# Substitutions in a minibinder against a NifU family protein

The target is a NifU family protein from an Actinomycetes bacterium.

Target sequence: MSEQATLIEGNLTDLSTALAADGYRLSVADVSAHGLRLDIEALSDACPDCLVPPPVMETIVRAAIPDADRFTTIDITYPEAATTHG

Starting binder: MEEEEDDEDDEEFMRHVIKFFKRFVRRLRKRKRRRRRNREILIKLLKLLLKVFERIMKEYGPPNKTFIKYFTDLVKVVKREE

Predicted structure:
């Protein structure tokens, strides 16, 4: 897709590997000038309580990406079982 | 309104961070092969954890002794691979 998306995926490789150990797959859904969208999928052996809350995950993602503050918005979509509307 | 944020919430935030990294370190330590590659991965993870701590300290203040101890244990693992 874009060179930025490839770079972001590279920056997130270590985080992705760590999430895979807990049974989750992290992927880059979209990259724009000031927005970043990530998807987390639950795999068949996902640990229900191993996934950190979204504010914690955003902090880790921002730490992993150089100059992450350029992204005004980082939206991380959690798998249906880990995401609640209430 | 609130005189300060709930200390339990700050502890839980940091606990999630440490638990996340500790679990990954424990998995790498079980792997016997590719010791050099595992060391490279651990160094990158340590750098990431340091950056996470830096952001947390800017927003929430310094982490407590338990988090420092866990961080120190991770550093010892990385140095031992040297």
């Amino acid at each position: 897709m874009s060179e930025q998306a490839t770079l972001i995926e590279g920056n997130l490789t270590d985080l992705s590997t760590a999430l895979a150990a807990d049974g989750y797959r992290l992927s880059v859904a979209d990259v724009s000038a000031h927005g970043l969208r990530l998807d987390i999928e639950a795999l068949s052996d996902a640990c229900p309580d191993c996934l950190v809350p979204p504010p914690v995950m955003e902090t880790i993602v921002r730490a992993a990406i150089p100059d992450a503050d350029r992204f005004t918005t980082i939206d991380i979509t959690y798998p249906e079982a880990a995401t609640t509307h209430g | 309104m609130e005189e300060e944020e709930d200390d339990e919430d700050d502890e839980e935030f940091m606990r999630h961070v440490i638990k996340f990294f500790k679990r990954f370190v424990r998995r790498l330590r079980k792997r016997k092969r590719r010791r050099r590659r595992n060391r490279e991965i651990l160094i990158k993870l340590l750098k990431l954890l340091l950056k996470v701590f830096e952001r947390i300290m800017k927003e929430y203040g310094p982490p407590n002794k338990t988090f420092i101890k866990y961080f120190t244990d991770l550093v010892k693992v990385v140095k031992r691979e040297e």

All structures and binding outcomes here are computer predictions, with designs compared by a model's rating of the interface rather than by experiment.

1. What do K19E in binder helix 2 and K44I and V52P in helix 3 do together?

Result: The mutant scores far below the starting design and has no reliable pose. Originally, binder K19 grazes target D49, K44 meets target D14, and V52 rests on target I60 and A63. Proline may disrupt helix 3, though its effect is not isolated.

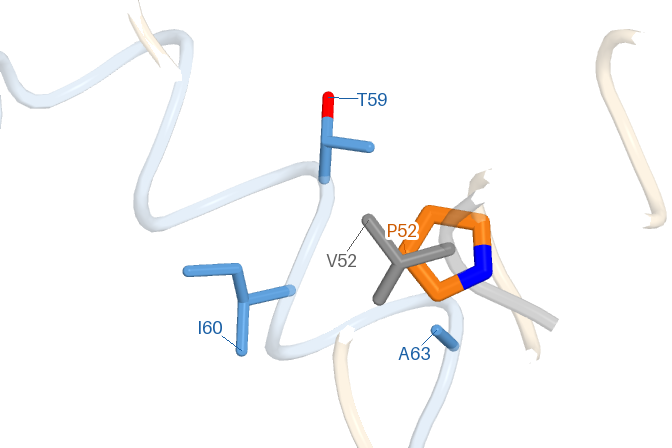
V52P near target T59, I60 and A63, with the old side chain gray, the new one orange and target residues blue. Only one of the repeated predictions is pictured each time, with dashes for its possible hydrogen bonds; a bond that most other predictions lack is treated as absent in the text.

2. How does the starting design respond to R23N in helix 2 with L48I in helix 3?

Result: It is predicted to bind worse, and its placement becomes uncertain. Binder R23 had formed a salt bridge with target D22, which neutral asparagine cannot do. Isoleucine may also fit target A63 and A64 less well than leucine did.

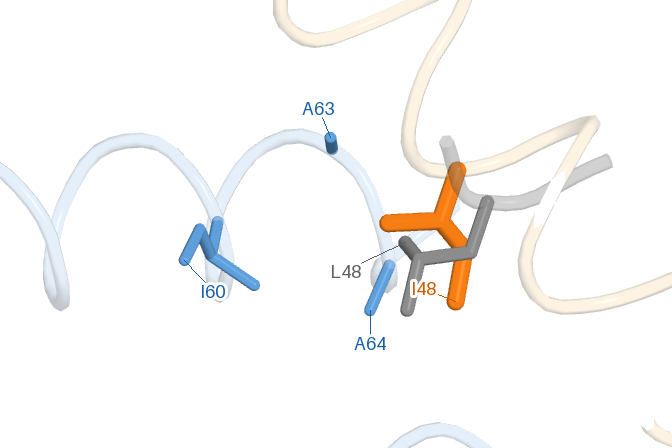
L48I beside target I60, A63 and A64.

3. What about G61K in a binder loop with V78I in helix 4?

Result: The calculation favors this pair, and both are carried forward. Neither position holds a lasting target contact before or after, and binder K51 stops packing against target A63, so the contacts do not explain the gain.

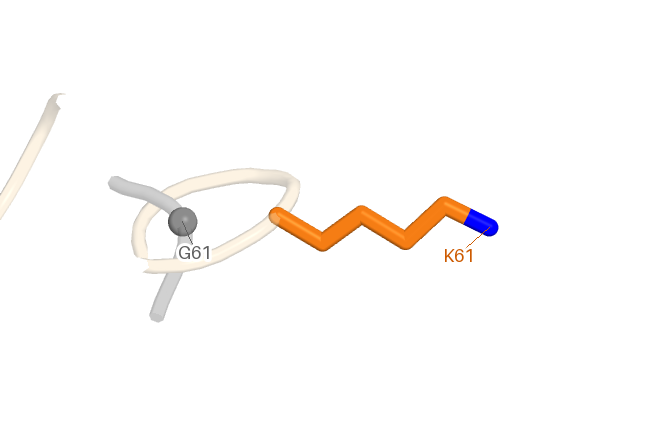
G61K, with the old binder laid onto the new pose and no target residue close enough to draw.

4. What follows from adding E8P and K19R in helix 2 and K44R in helix 3?

Result: The modelled interaction gets stronger, and all three join the best design so far. Binder R44 keeps lysine's contact with target D14 and adds a salt bridge, perhaps through arginine's longer reach. Positions 8 and 19 make no stable target contact, but their contribution cannot be excluded.

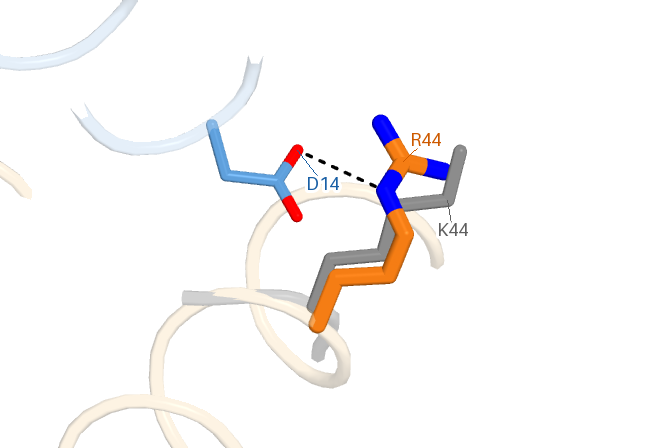
K44R next to target D14.

5. Does F24Y, which adds a hydroxyl in helix 2, make a difference?

Result: The mutant is inferior by the score to the best design so far. Binder F24 lies against target T17, A18 and A21, whereas tyrosine loses A21. A polar tip probably suits this alanine-rich patch poorly.

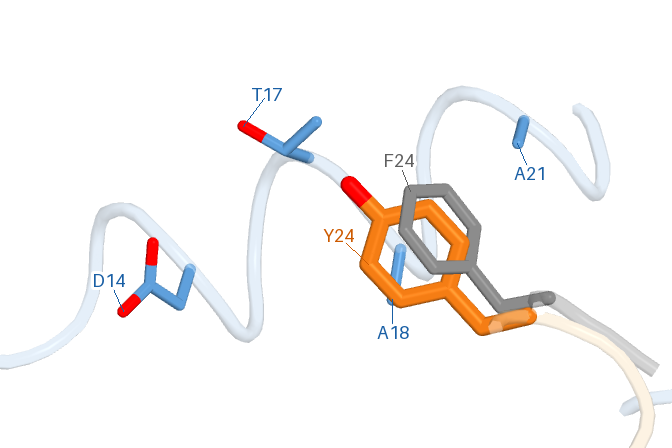
F24Y with target D14, T17, A18 and A21.

6. How does R23L in helix 2 fare alone?

Result: Predicted binding is far worse. Leucine still touches target C50 but gives up arginine's salt bridge to target D22 and hydrogen bond to the C50 backbone. These polar links appear to outweigh new contacts from binder R19 to target D49 and binder I41 to target T17.

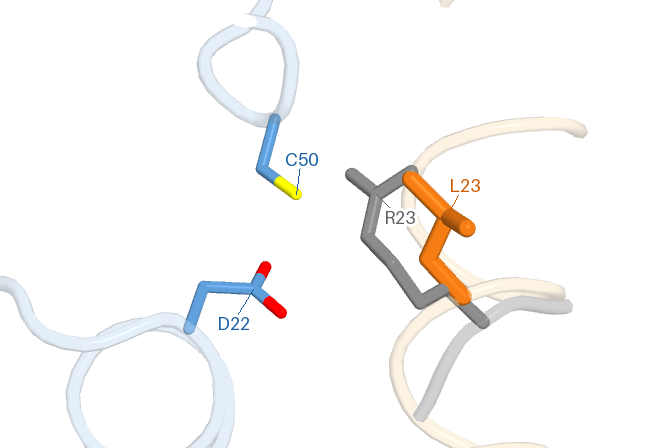
R23L with target D22 and C50.

7. What happens with V17L and R27K, both in helix 2?

Result: The score is about level, and neither substitution is kept. Binder K27 reproduces arginine's salt bridge to target D22 and hydrogen bond to the target A21 backbone. Binder L17 settles against target V56 and I60 while binder H16 loses V56, possibly an even trade.

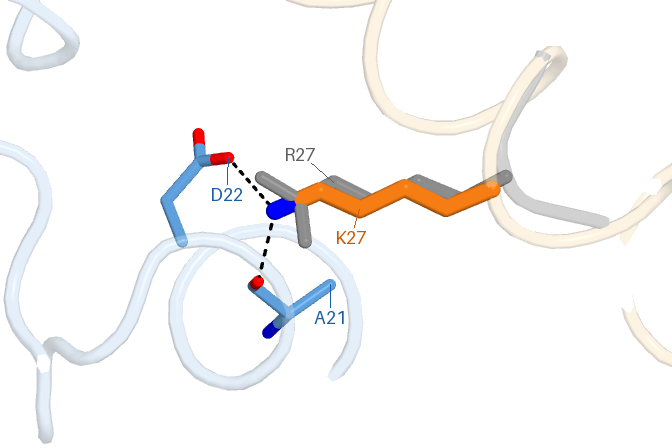
R27K near target A21 and D22.

8. What is the effect of F13N and H16V in helix 2?

Result: The modelled interaction gets weaker. Binder F13 covers target P55, V56 and T59, but asparagine reaches only V56. Binder H16 spans target V52, P53 and V56, but valine retains only V52. The rings seem to cover this largely nonpolar stretch better than smaller side chains.

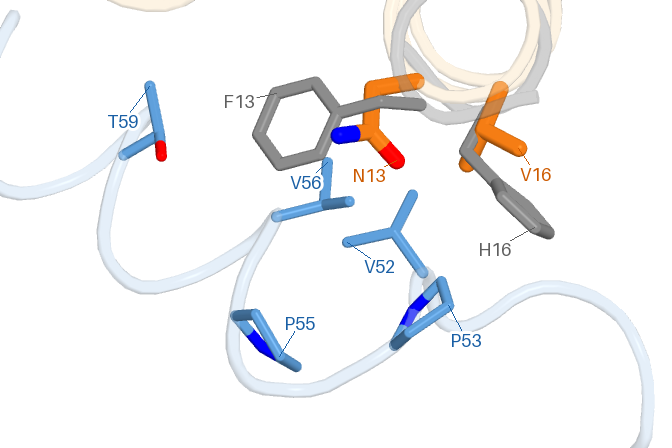
H16V and F13N with target V52, P53, P55, V56 and T59.

9. How do F13W, F20W and F24M in helix 2 compare with the phenylalanines?

Result: They score far below the best design so far. Binder W13 keeps the same partners, but W20 loses target A18 and L19, and M24 loses target T17 and A21. Binder F21 also leaves target I60. Tryptophan may be too bulky at position 20, though the blame cannot be apportioned.

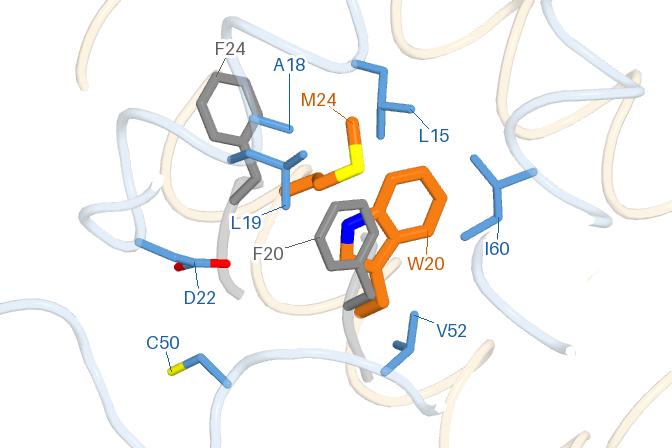
F20W and F24M among target L15, A18, L19, D22, C50, V52 and I60.

10. What comes of F20E and F24V in helix 2 with R44K in helix 3?

Result: The calculation strongly disfavors them and finds no dependable pose. Glutamate would put a charge where binder F20 meets nonpolar target L15, A18, L19, V52 and I60, which is probably costly. Valine also shrinks position 24, and lysine at 44 previously lacked the salt bridge to target D14.

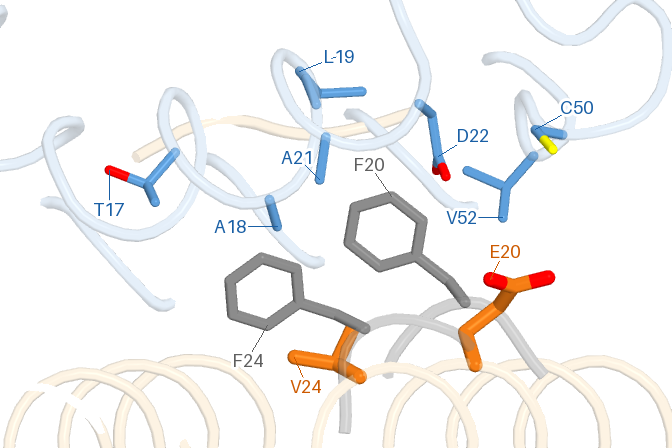
F20E and F24V laid onto the earlier design's pose, with target T17, A18, L19, A21, D22, C50 and V52.

11. Where does R55L in helix 3 leave the design?

Result: It scores below the best design so far. Leucine removes a positive charge near target R62 and touches target T59, R62 and A63, but forfeits a salt bridge to target D69. That bridge may be worth more than the relief from repulsion.

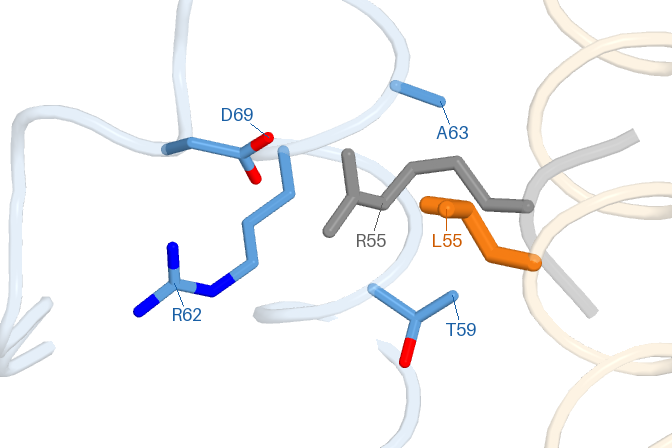
R55L with target T59, R62, A63 and D69.

12. What if R23K in helix 2 is paired with L48F in helix 3?

Result: The mutant is predicted to bind far worse and cannot be placed reliably. Lysine keeps the charge but may not reach both target D22 and the C50 backbone as arginine does. Phenylalanine may crowd target A63 and A64. Either could be responsible.

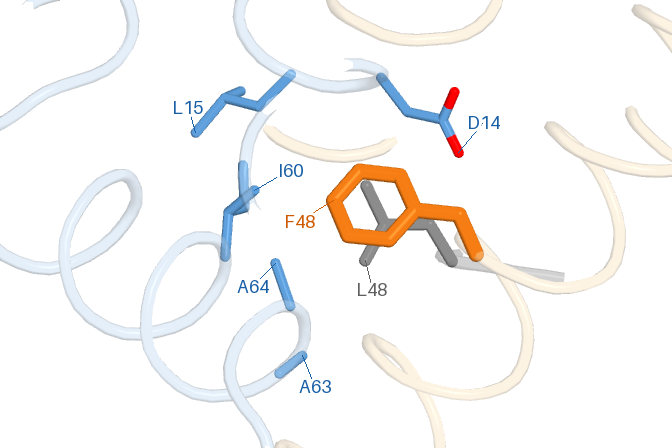
L48F among target D14, L15, I60, A63 and A64.

13. How do F21M and R23Q in helix 2 perform with K51R in helix 3?

Result: They are far inferior by the score, with the pose unresolved. Beforehand, binder F21 touches target I60 and binder K51 only brushes target A63. Glutamine cannot keep the salt bridge to target D22, a plausible cost given that every earlier mutant replacing R23 also scores lower.

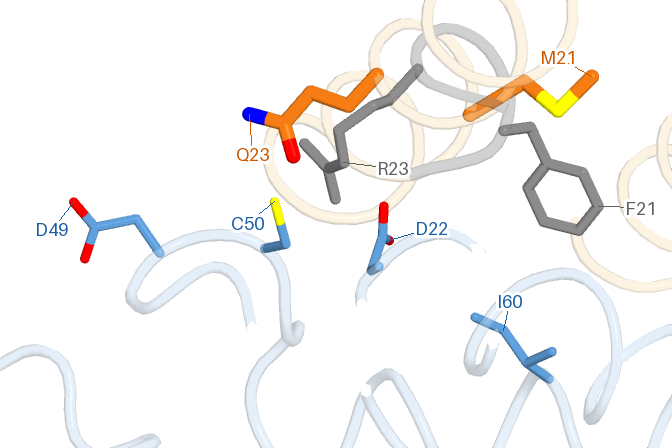
R23Q and F21M with target D22, D49, C50 and I60.

14. What does L48I in helix 3 do by itself?

Result: It is disfavored by the calculation. Isoleucine still meets target A63 and A64, while binder K51 gains target A63 and binder V52 gains target T59. The contacts leave the decline unexplained, though branching near the backbone may suit this helix less well.

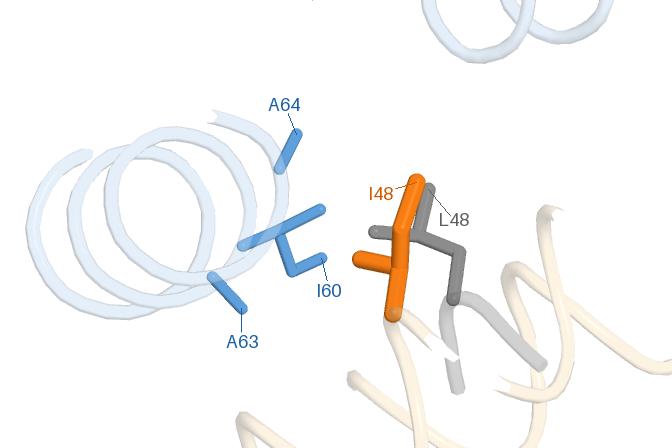
L48I near target I60, A63 and A64.

15. What about two leucines, F21L in helix 2 and R44L in helix 3?

Result: The modelled interaction gets much weaker, and no trustworthy pose emerges. Leucine at binder position 44 cannot form the salt bridge to target D14, a likely cost. Altered packing between binder position 21 and target I60 could contribute too.

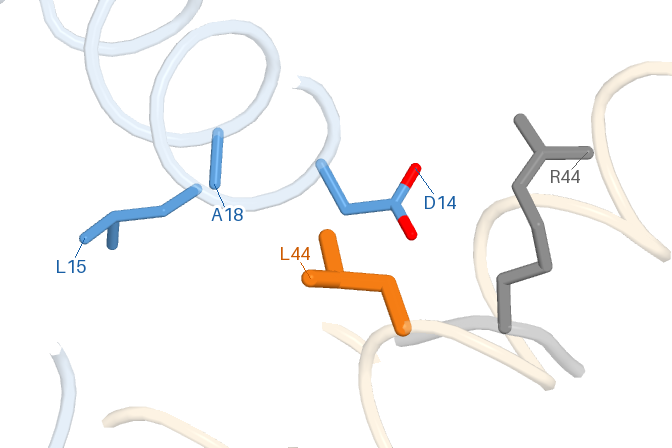
R44L laid onto the earlier design's pose, with target D14, L15 and A18.

16. How does the single substitution F21I in helix 2 fare?

Result: It scores above the best design so far and is carried forward. Binder position 21 loses its contact with target I60, but binder I41 now meets target D14 and T17, and binder R27 hydrogen-bonds to the target A18 backbone. Binder H16, F20 and F24 lose target V52, A18 and T17, respectively. The smaller side chain may let the helices settle differently.

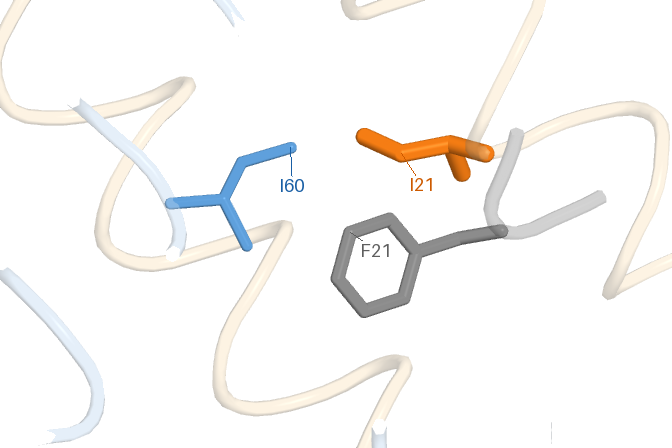
F21I with target I60.

17. What do L48F and R55Q in helix 3 do alongside K65R in helix 4?

Result: Predicted binding is much worse, and the pose is uncertain. Binder R55 and K65 have no persistent target contact in the best design so far, while L48 sits against target A63 and A64. Crowding there would fit both mutants containing L48F, although neither isolates it.

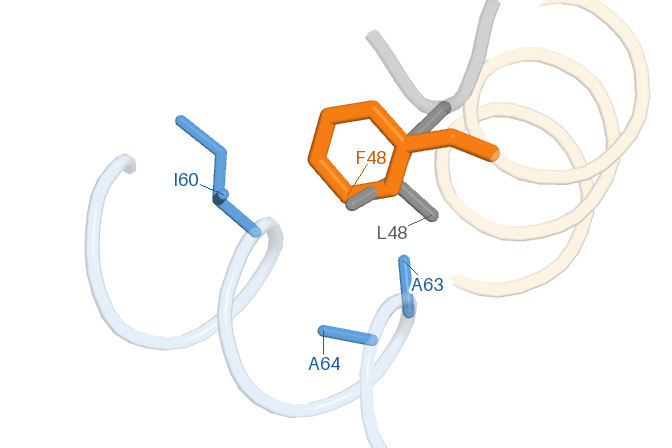
L48F beside target I60, A63 and A64.

The best design overall is mutant 16, which carries E8P, K19R, F21I, K44R, G61K and V78I. It scores far above the start, and its interface is predicted with confidence.

Final binder: MEEEEDDPDDEEFMRHVIRFIKRFVRRLRKRKRRRRRNREILIRLLKLLLKVFERIMKEYKPPNKTFIKYFTDLVKVIKREE

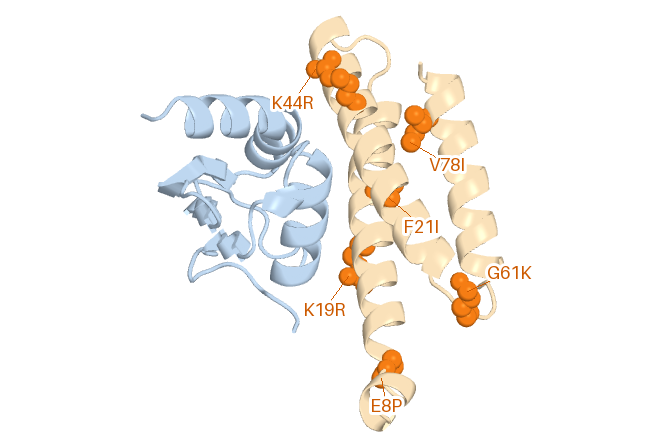
The final complex, with the target pale blue, the binder pale orange and side chains that differ from the start as orange spheres.

What does this target want from a binder? The predictions favor a nonpolar face on helices 2 and 3, edged by positive charges. Binder F20 lies among target L15, L19, V52 and I60, and binder L45 and L49 add contacts to target L15 and I60. Rings at binder positions 13 and 16 cover the area around target V56, F24 meets target A18, and leucine at 48 fits target A63 and A64. Isoleucine is favored over phenylalanine at binder position 21, apparently indirectly.

At the edges, the predictions favor arginine at binder position 44, facing target D14, and at 23, which ends up against target C50 and the D49 backbone after earlier pairing with D22. Binder position 27 appears to accept arginine or lysine opposite target D22.

The calculation disfavors R23L, F24Y and L48I individually, as well as R55L where R55 bridges to target D69. Combined substitutions also suggest avoiding charge or extra bulk at binder position 20, small side chains at 13 and 16, nonpolar residues at 44, phenylalanine at 48 and proline within helix 3.